The starting design is a 92-residue minibinder that rests its first and third helices against a DUF2835 domain-containing protein from Gammaproteobacteria.

Target sequence: MRDYILDLFITPEELLRYYSGEVVTVVARSRSGVTVRFAARHLRKHVTSSGIRGTFRLTTDDQNRFIALDSL

Starting design: GESEDEVYERLDRYARQIFRLIERIRAEGRVDRELIREIERKLAEMERYARRHNNEAVRNFSRFLANELKRKLREVIEEARGRRRGRRRRRR

Predicted structure:
């Protein structure tokens, strides 16, 4: 199991592009400087009226496959 | 029953359909009341579908989609109205 701490700031307009079908992958940089990628579908449960704003824990297996995204 | 993933996929499908209709108004460059009515029907369908699921995250996501799509619709309608009314072609 690997954890990455992500500070995400995604505007509502940018988020709509994910779900209108234009973009499917989120690319983010962790606080440790590692670039991580995960499917945008995993953001859906964290969406608010202000988009995505906050700190998240991305959990992957040892092969960097997605396990969980949790709000901190 | 439907899995949570299937519900989110259906909401994504609603969003794509509605977004495409909104962009059609922009492409036509006029206030198309039939398209607006269809968009409003689909928005209502999406929200009603989301409310059937006792799941706060699903309802939050549907509300987000509806708010942003309605905002986009208002923007596109104003563009169409302003284009007709605010045409400024200076020609001496």

The binder's first helix reaches the target's Arg44 with Tyr8, Glu9 and Asp12, and lies along the target's Leu16, Ser20 and Gly21. Its third helix covers the target's Pro12, Leu15, Leu16, Tyr19 and Val47, and also meets Arg44 and Lys45.

Nothing here has been measured in a lab: every structure and every outcome is computed. Each candidate is compared with the parent sequence, the best design up to that point. Replacements are always in the binder.

## Positions 8 and 60

The binder's Tyr8 lies against the target's Arg44 and makes a backbone hydrogen bond with it, while Asn60 only grazes the target's Val47. What does Y8D+N60L do?

Prediction: The candidate ranks lower and is dropped. The model cannot place it reliably, so there are no new contacts to read. An acid beside arginine looks attractive, but losing the ring's broad surface may cost more. N60L could also be responsible.

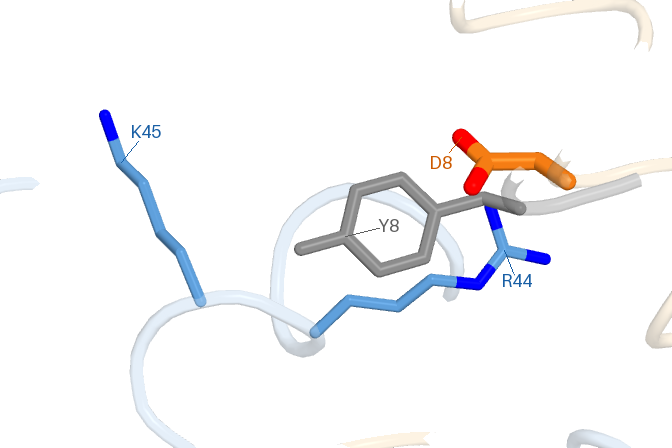
Y8D beside the target's Arg44 and Lys45, with the old side chain in gray, the new one in orange and target residues in blue. Only one of the repeated predictions is pictured each time, with dashes for its possible hydrogen bonds; some don't hold up in repeat predictions, and the text doesn't count them.

## Histidine at 61

The binder's Phe61 nestles among the target's Tyr19, Arg44 and Val47. How does F61H fare?

Prediction: It is predicted to bind worse, and the parent sequence stays. His61 hydrogen bonds to the target's Tyr19 and still touches Arg44, but leaves Val47, and the binder's Ala57 loses Lys45. A polar ring is probably a poor cover for this greasy spot.

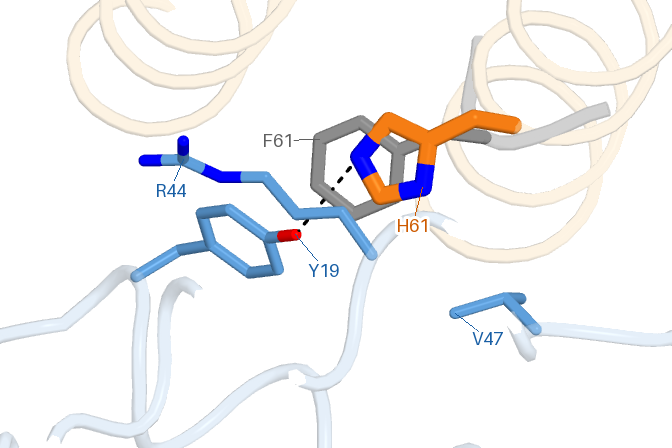
F61H with the target's Tyr19, Arg44 and Val47.

## Methionine at 64

The binder's Phe64 covers the target's Pro12, Leu15 and Val47. What happens with F64M?

Prediction: This candidate ranks higher and becomes the parent sequence. Met64 keeps the same partners. Elsewhere, the binder's Asp12 reaches the target's Tyr19 and Glu68 reaches its Glu13, while Tyr8 loses its backbone hydrogen bond. A flexible nonpolar chain may let this version settle differently, though the contacts offer no clear explanation.

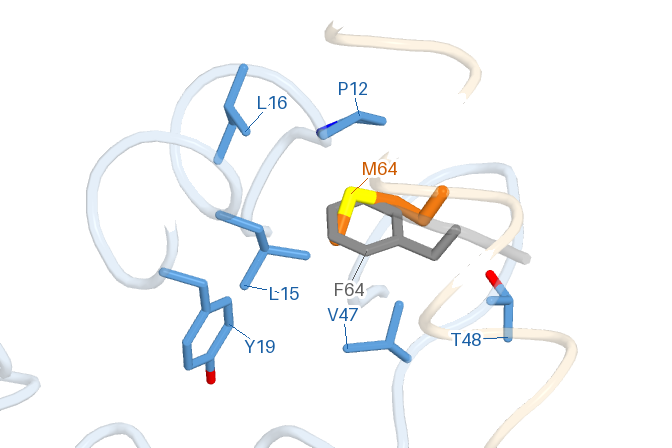
F64M among the target's Pro12, Leu15 and Val47.

## Tyrosine at 9

The binder's Glu9 forms a salt bridge with the target's Arg44. What is the effect of E9Y?

Prediction: Binding is expected to be worse, so Glu9 stays. Tyr9 hardly reaches the arginine, and the lost charge pair is the likely cause.

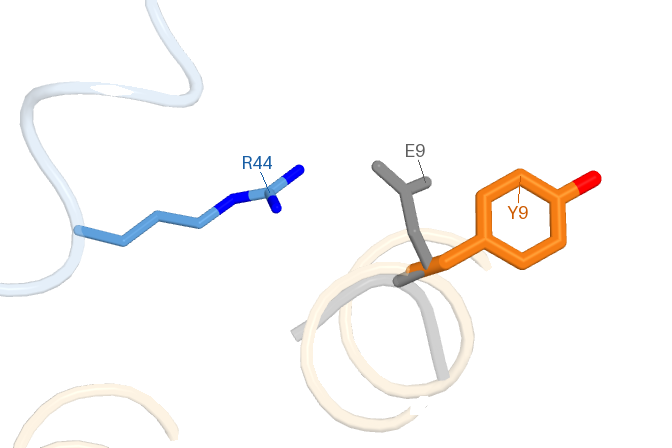
E9Y next to the target's Arg44.

## Along the first helix

The binder's Tyr8 rests on the target's Arg44, Ala15 brushes its Tyr19 and Ser20, and Arg16 lies over its Ser20 and Gly21. Where does Y8F+A15G+R16F land?

Prediction: It ranks higher, and all three replacements carry forward. Phe8 regains the backbone hydrogen bond with Arg44 and extends to Lys45. Gly15 has no lasting contact, and Phe16 meets the target's Tyr19. Extra nonpolar packing plausibly helps, but no single replacement can claim the gain.

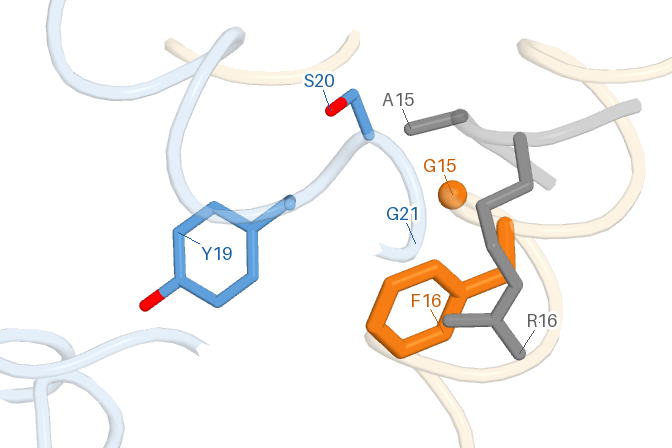
R16F and A15G near the target's Tyr19, Ser20 and Gly21.

## Positions 19, 54 and 64

The binder's Phe19 touches the target's Leu16 and Ser20, Asn54 sits in a loop without a steady partner, and Met64 covers the target's Pro12, Leu15 and Val47. What comes of F19Y+N54R+M64F?

Prediction: The ranking is about the same, and the parent sequence is kept. The binder's new Tyr19 adds contact with the target's own Tyr19, Arg54 stays uninvolved, and Phe64 takes over methionine's partners. Methionine's earlier advantage may depend on its surroundings, or be offset here.

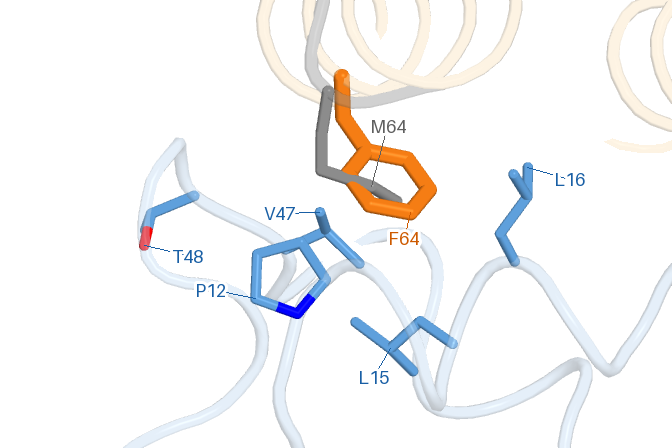
M64F with the target's Pro12, Leu15 and Val47.

## Positions 9, 64 and 69

The binder's Glu9 pairs with the target's Arg44, Met64 sits on its Pro12, Leu15 and Val47, and Leu69 touches its Leu16. How does E9D+M64F+L69F compare?

Prediction: The model expects better binding, making this the new parent sequence. Asp9 preserves the salt bridge, Phe64 covers the same patch, and Phe69 spans the target's Leu16 and Tyr19. The wider reach of Phe69 may help, although the shorter acid or the combination could matter as much.

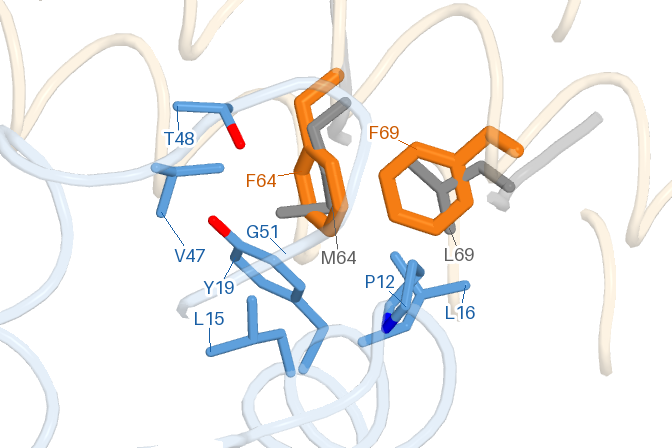
M64F and L69F around the target's Pro12, Leu15, Leu16, Tyr19 and Val47.

## Positions 12 and 65

The binder's Asp12 hydrogen bonds to the target's Tyr19 and forms a salt bridge with Arg44, packing against both. Leu65 touches that same tyrosine. What does D12L+L65Y bring?

Prediction: It ranks far lower and is discarded. Leu12 keeps only the packing on the target's Tyr19, and the binder's Phe8 loses its backbone hydrogen bond and its contact with Lys45. Tyr65 adds the target's Leu16 and a hydrogen bond to the backbone of its Tyr19. Removing the aspartate's polar links is a likely cause, though the larger Tyr65 may also disturb the fit.

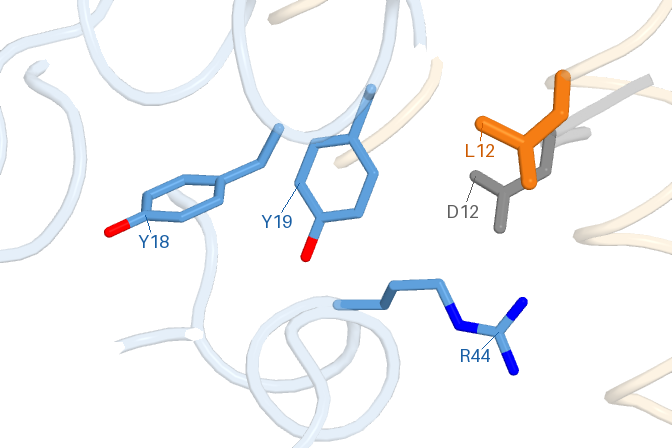
D12L beside the target's Tyr18, Tyr19 and Arg44.

## Tyrosine at 19

The binder's Phe19 now lies against the target's Tyr19 and Ser20. What does F19Y do alone?

Prediction: The rank barely moves, so the parent sequence stands. The ring keeps both partners, and the added hydroxyl seems to contribute little.

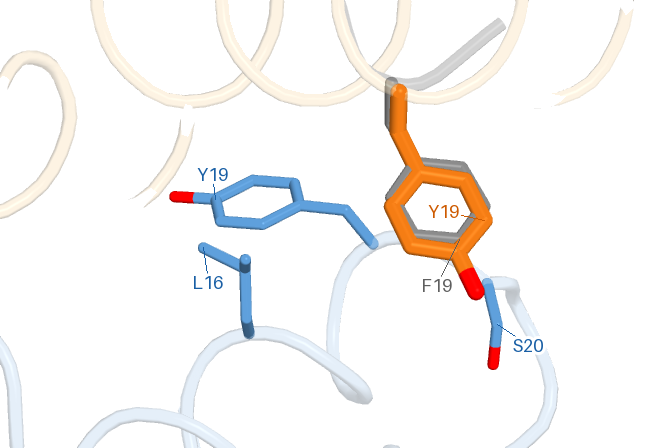
F19Y with the target's Leu16, Tyr19 and Ser20.

## Positions 8, 16 and 19

The binder's Phe8 contacts the target's Arg44 and Lys45, Phe16 its Tyr18 and Tyr19, and Phe19 its Tyr19 and Ser20. How does F8Y+F16R+F19Y turn out?

Prediction: This one is predicted to bind worse and is set aside. The two new tyrosines keep the existing contacts, but Arg16 loses the target's Tyr18. Since F19Y alone is neutral, suspicion falls on the other two replacements, with the lost aromatic packing at 16 the more visible change.

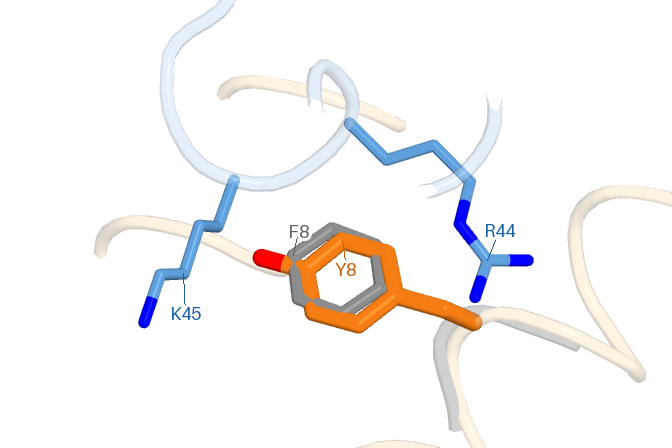
F8Y against the target's Arg44 and Lys45.

## Positions 19 and 61

The binder's Phe19 rests on the target's Tyr19 and Ser20, and Phe61 on its Arg44 and Val47. What about F19Y+F61L?

Prediction: The pair ranks higher, and both replacements enter the parent sequence. Leu61 touches only Val47, while the binder's Tyr19 adds the target's Leu16. The binder's Asp12 gains a hydrogen bond to the target's Tyr18, and Asp5 a salt bridge with Lys45.

Because F19Y alone changes little, F61L probably drives the gain, perhaps together with it. Leucine is smaller than phenylalanine but, unlike histidine, fully nonpolar, so it may give neighbours room while still covering Val47.

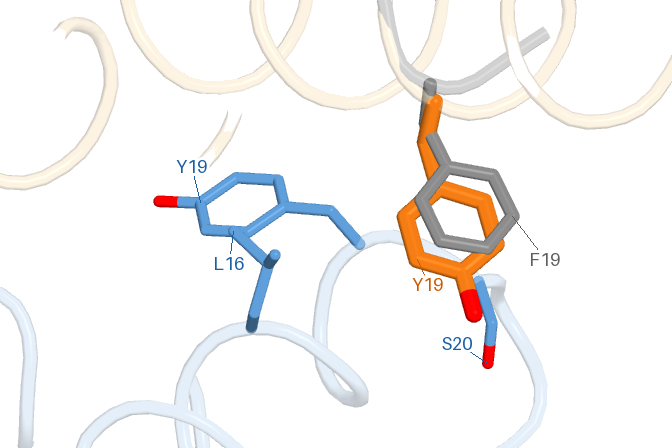
F19Y near the target's Leu16, Tyr19 and Ser20.

## Positions 64 and 68

The binder's Phe64 covers the target's Pro12, Leu15 and Val47, and Glu68 lies along its Pro12 and Leu16. What follows from F64W+E68K?

Prediction: Modelled binding is far worse, and neither replacement is kept. Trp64 additionally reaches the target's Leu16, but the binder's Lys68, Tyr19 and Lys72 all lack their former contact with it. The bulky ring may push its neighbours away, though the charge reversal could also be to blame.

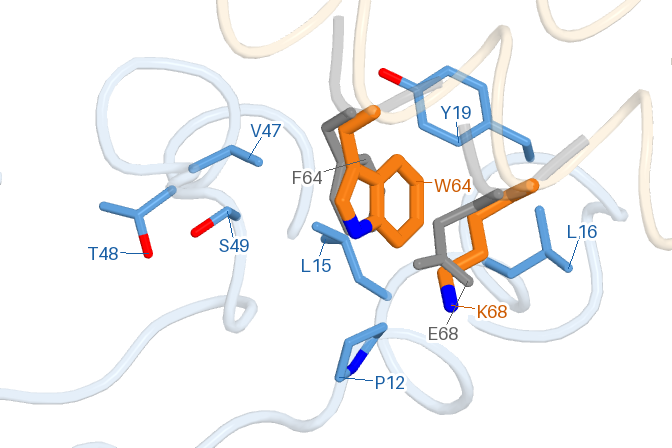
F64W and E68K around the target's Pro12, Leu15, Leu16 and Val47.

## Positions 8, 15 and 57

The binder's Phe8 lies across the target's Arg44 and Lys45, Gly15 skims its Tyr19, and Ala57 touches Lys45. How does F8N+G15R+A57V do?

Prediction: It falls far below the parent sequence, which stays, and yields no trustworthy bound arrangement. As with Y8D, a small polar residue replaces the ring at 8, hinting that the ring matters. Crowding at 15 or 57 is also possible.

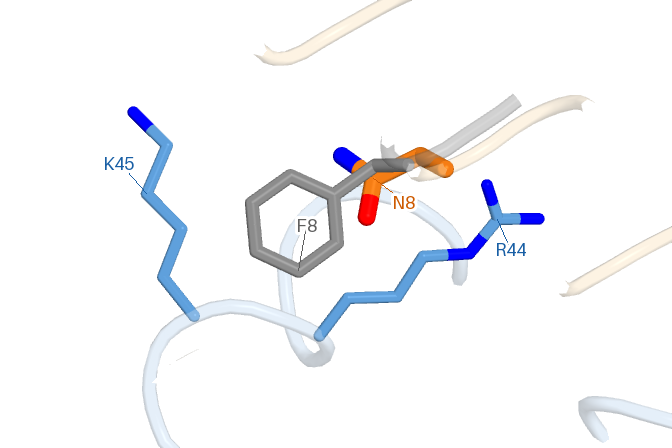
F8N beside the target's Arg44 and Lys45.

## Positions 44, 60 and 71

The binder's Ala44, in its second helix, and Arg71 have no steady target partners, and Asn60 grazes the target's Val47. What is the result of A44R+N60T+R71K?

Prediction: It ranks about level and is not adopted. Thr60 lightly brushes the target's Val47 and Thr48, and the other two remain out of contact, which probably explains the indifference.

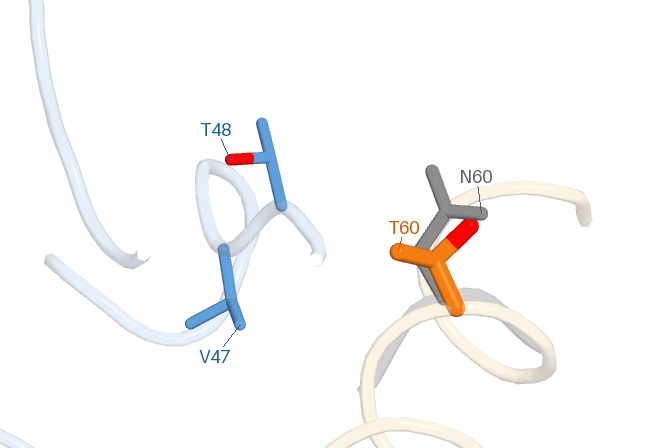
N60T near the target's Val47 and Thr48.

## Positions 5 and 88

The binder's Asp5 forms a salt bridge with the target's Lys45, while Arg88 has no stable contact. What does D5E+R88A do?

Prediction: Expected binding is essentially unchanged, as is the parent sequence. Glu5 pairs with the target's Arg44 instead, apparently an even trade, and Ala88 stays clear of the interface.

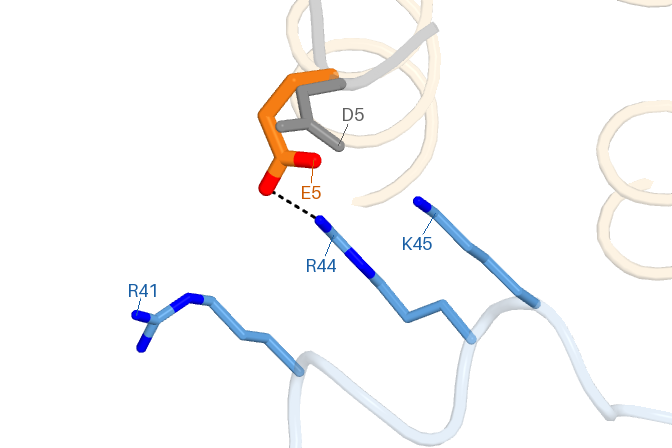
D5E with the target's Arg41, Arg44 and Lys45.

## Positions 5 and 57

The binder's Asp5 pairs with the target's Lys45, and Ala57 rests against the same lysine. How does D5E+A57S rank?

Prediction: Roughly alongside the parent sequence, which remains in place. This time Glu5 makes no salt bridge and scarcely touches the target's Arg44. Ser57 keeps the packing and hydrogen bonds to the backbone of Lys45. The gain and loss may cancel, or both may be minor.

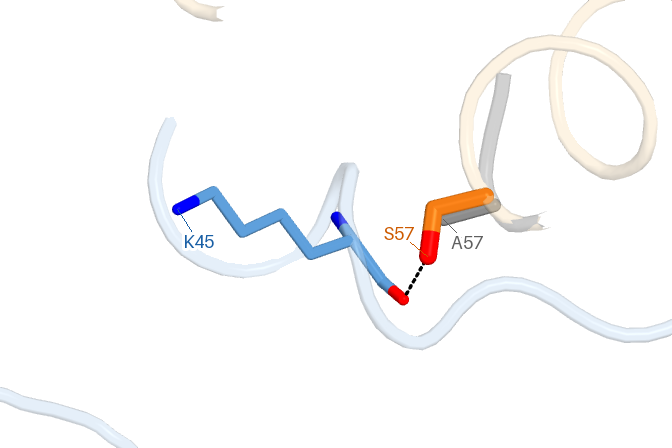
A57S next to the target's Lys45.

## Positions 15, 16 and 64

The binder's Gly15 skims the target's Tyr19, Phe16 packs against its Tyr18 and Tyr19, and Phe64 covers its Pro12, Leu15 and Val47. What happens with G15N+F16M+F64Y?

Prediction: The candidate ranks far lower and is left behind. Asn15 and Tyr64 both press on the target's Tyr19, while Met16 hardly touches it and loses Tyr18. The binder's Asp12 also stops packing on Arg44. Crowding around the target's tyrosine and the missing ring at 16 are both plausible causes.

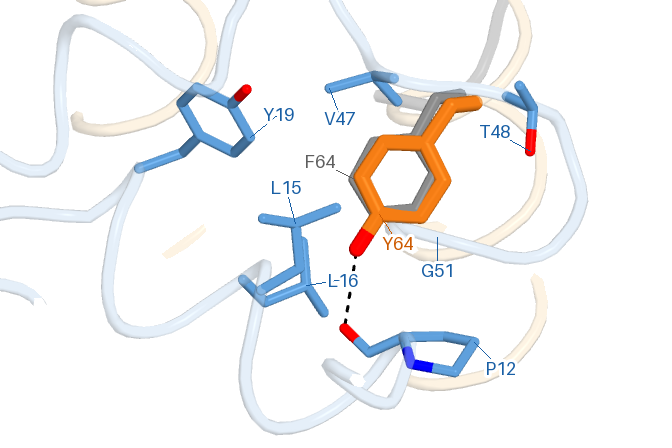
F64Y among the target's Pro12, Leu15, Tyr19 and Val47.

## What the target wants

The best design overall carries Y8F+E9D+A15G+R16F+F19Y+F61L+L69F, with position 64 back at its original phenylalanine. It is predicted to bind far better than the start, with a confidently modelled interface.

Final design: GESEDEVFDRLDRYGFQIYRLIERIRAEGRVDRELIREIERKLAEMERYARRHNNEAVRNLSRFLANEFKRKLREVIEEARGRRRGRRRRRR

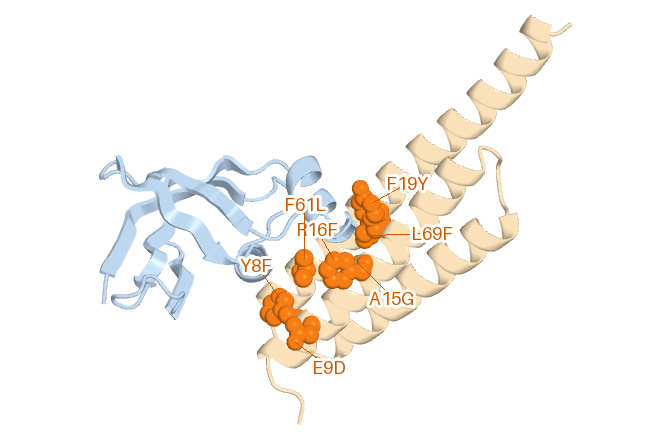
The final complex, with the target in pale blue, the binder in pale orange and side chains that differ from the start as orange spheres.

On the first helix, the predictions favor acids facing the target's Arg44 and Lys45. The binder's Asp9 and Asp12 pair with Arg44, and Asp12 also hydrogen bonds to the target's Tyr18 and Tyr19. Glu4 and Asp5 meet Lys45, though position 5 tolerates glutamate. The favored designs keep a ring at 8 across the two basic side chains, a phenylalanine at 16 against the target's tyrosines, and a glycine at 15. Either phenylalanine or tyrosine serves at 19.

On the third helix, they favor nonpolar side chains of moderate size: leucine at 61 on the target's Val47, phenylalanine or methionine at 64 over its Pro12, Leu15 and Val47, leucine at 65 on its Tyr19, and phenylalanine at 69 on its Leu16. The binder's Glu68 and Lys72 help cover that leucine.

The clearest things to avoid are histidine at 61 and trading the acid at 9 for tyrosine, each tested alone. Lower-ranked combinations also warn against small polar residues at 8, losing the acid at 12 or the ring at 16, enlarging 15, 64 or 65, and reversing the charge at 68, though they cannot assign individual blame.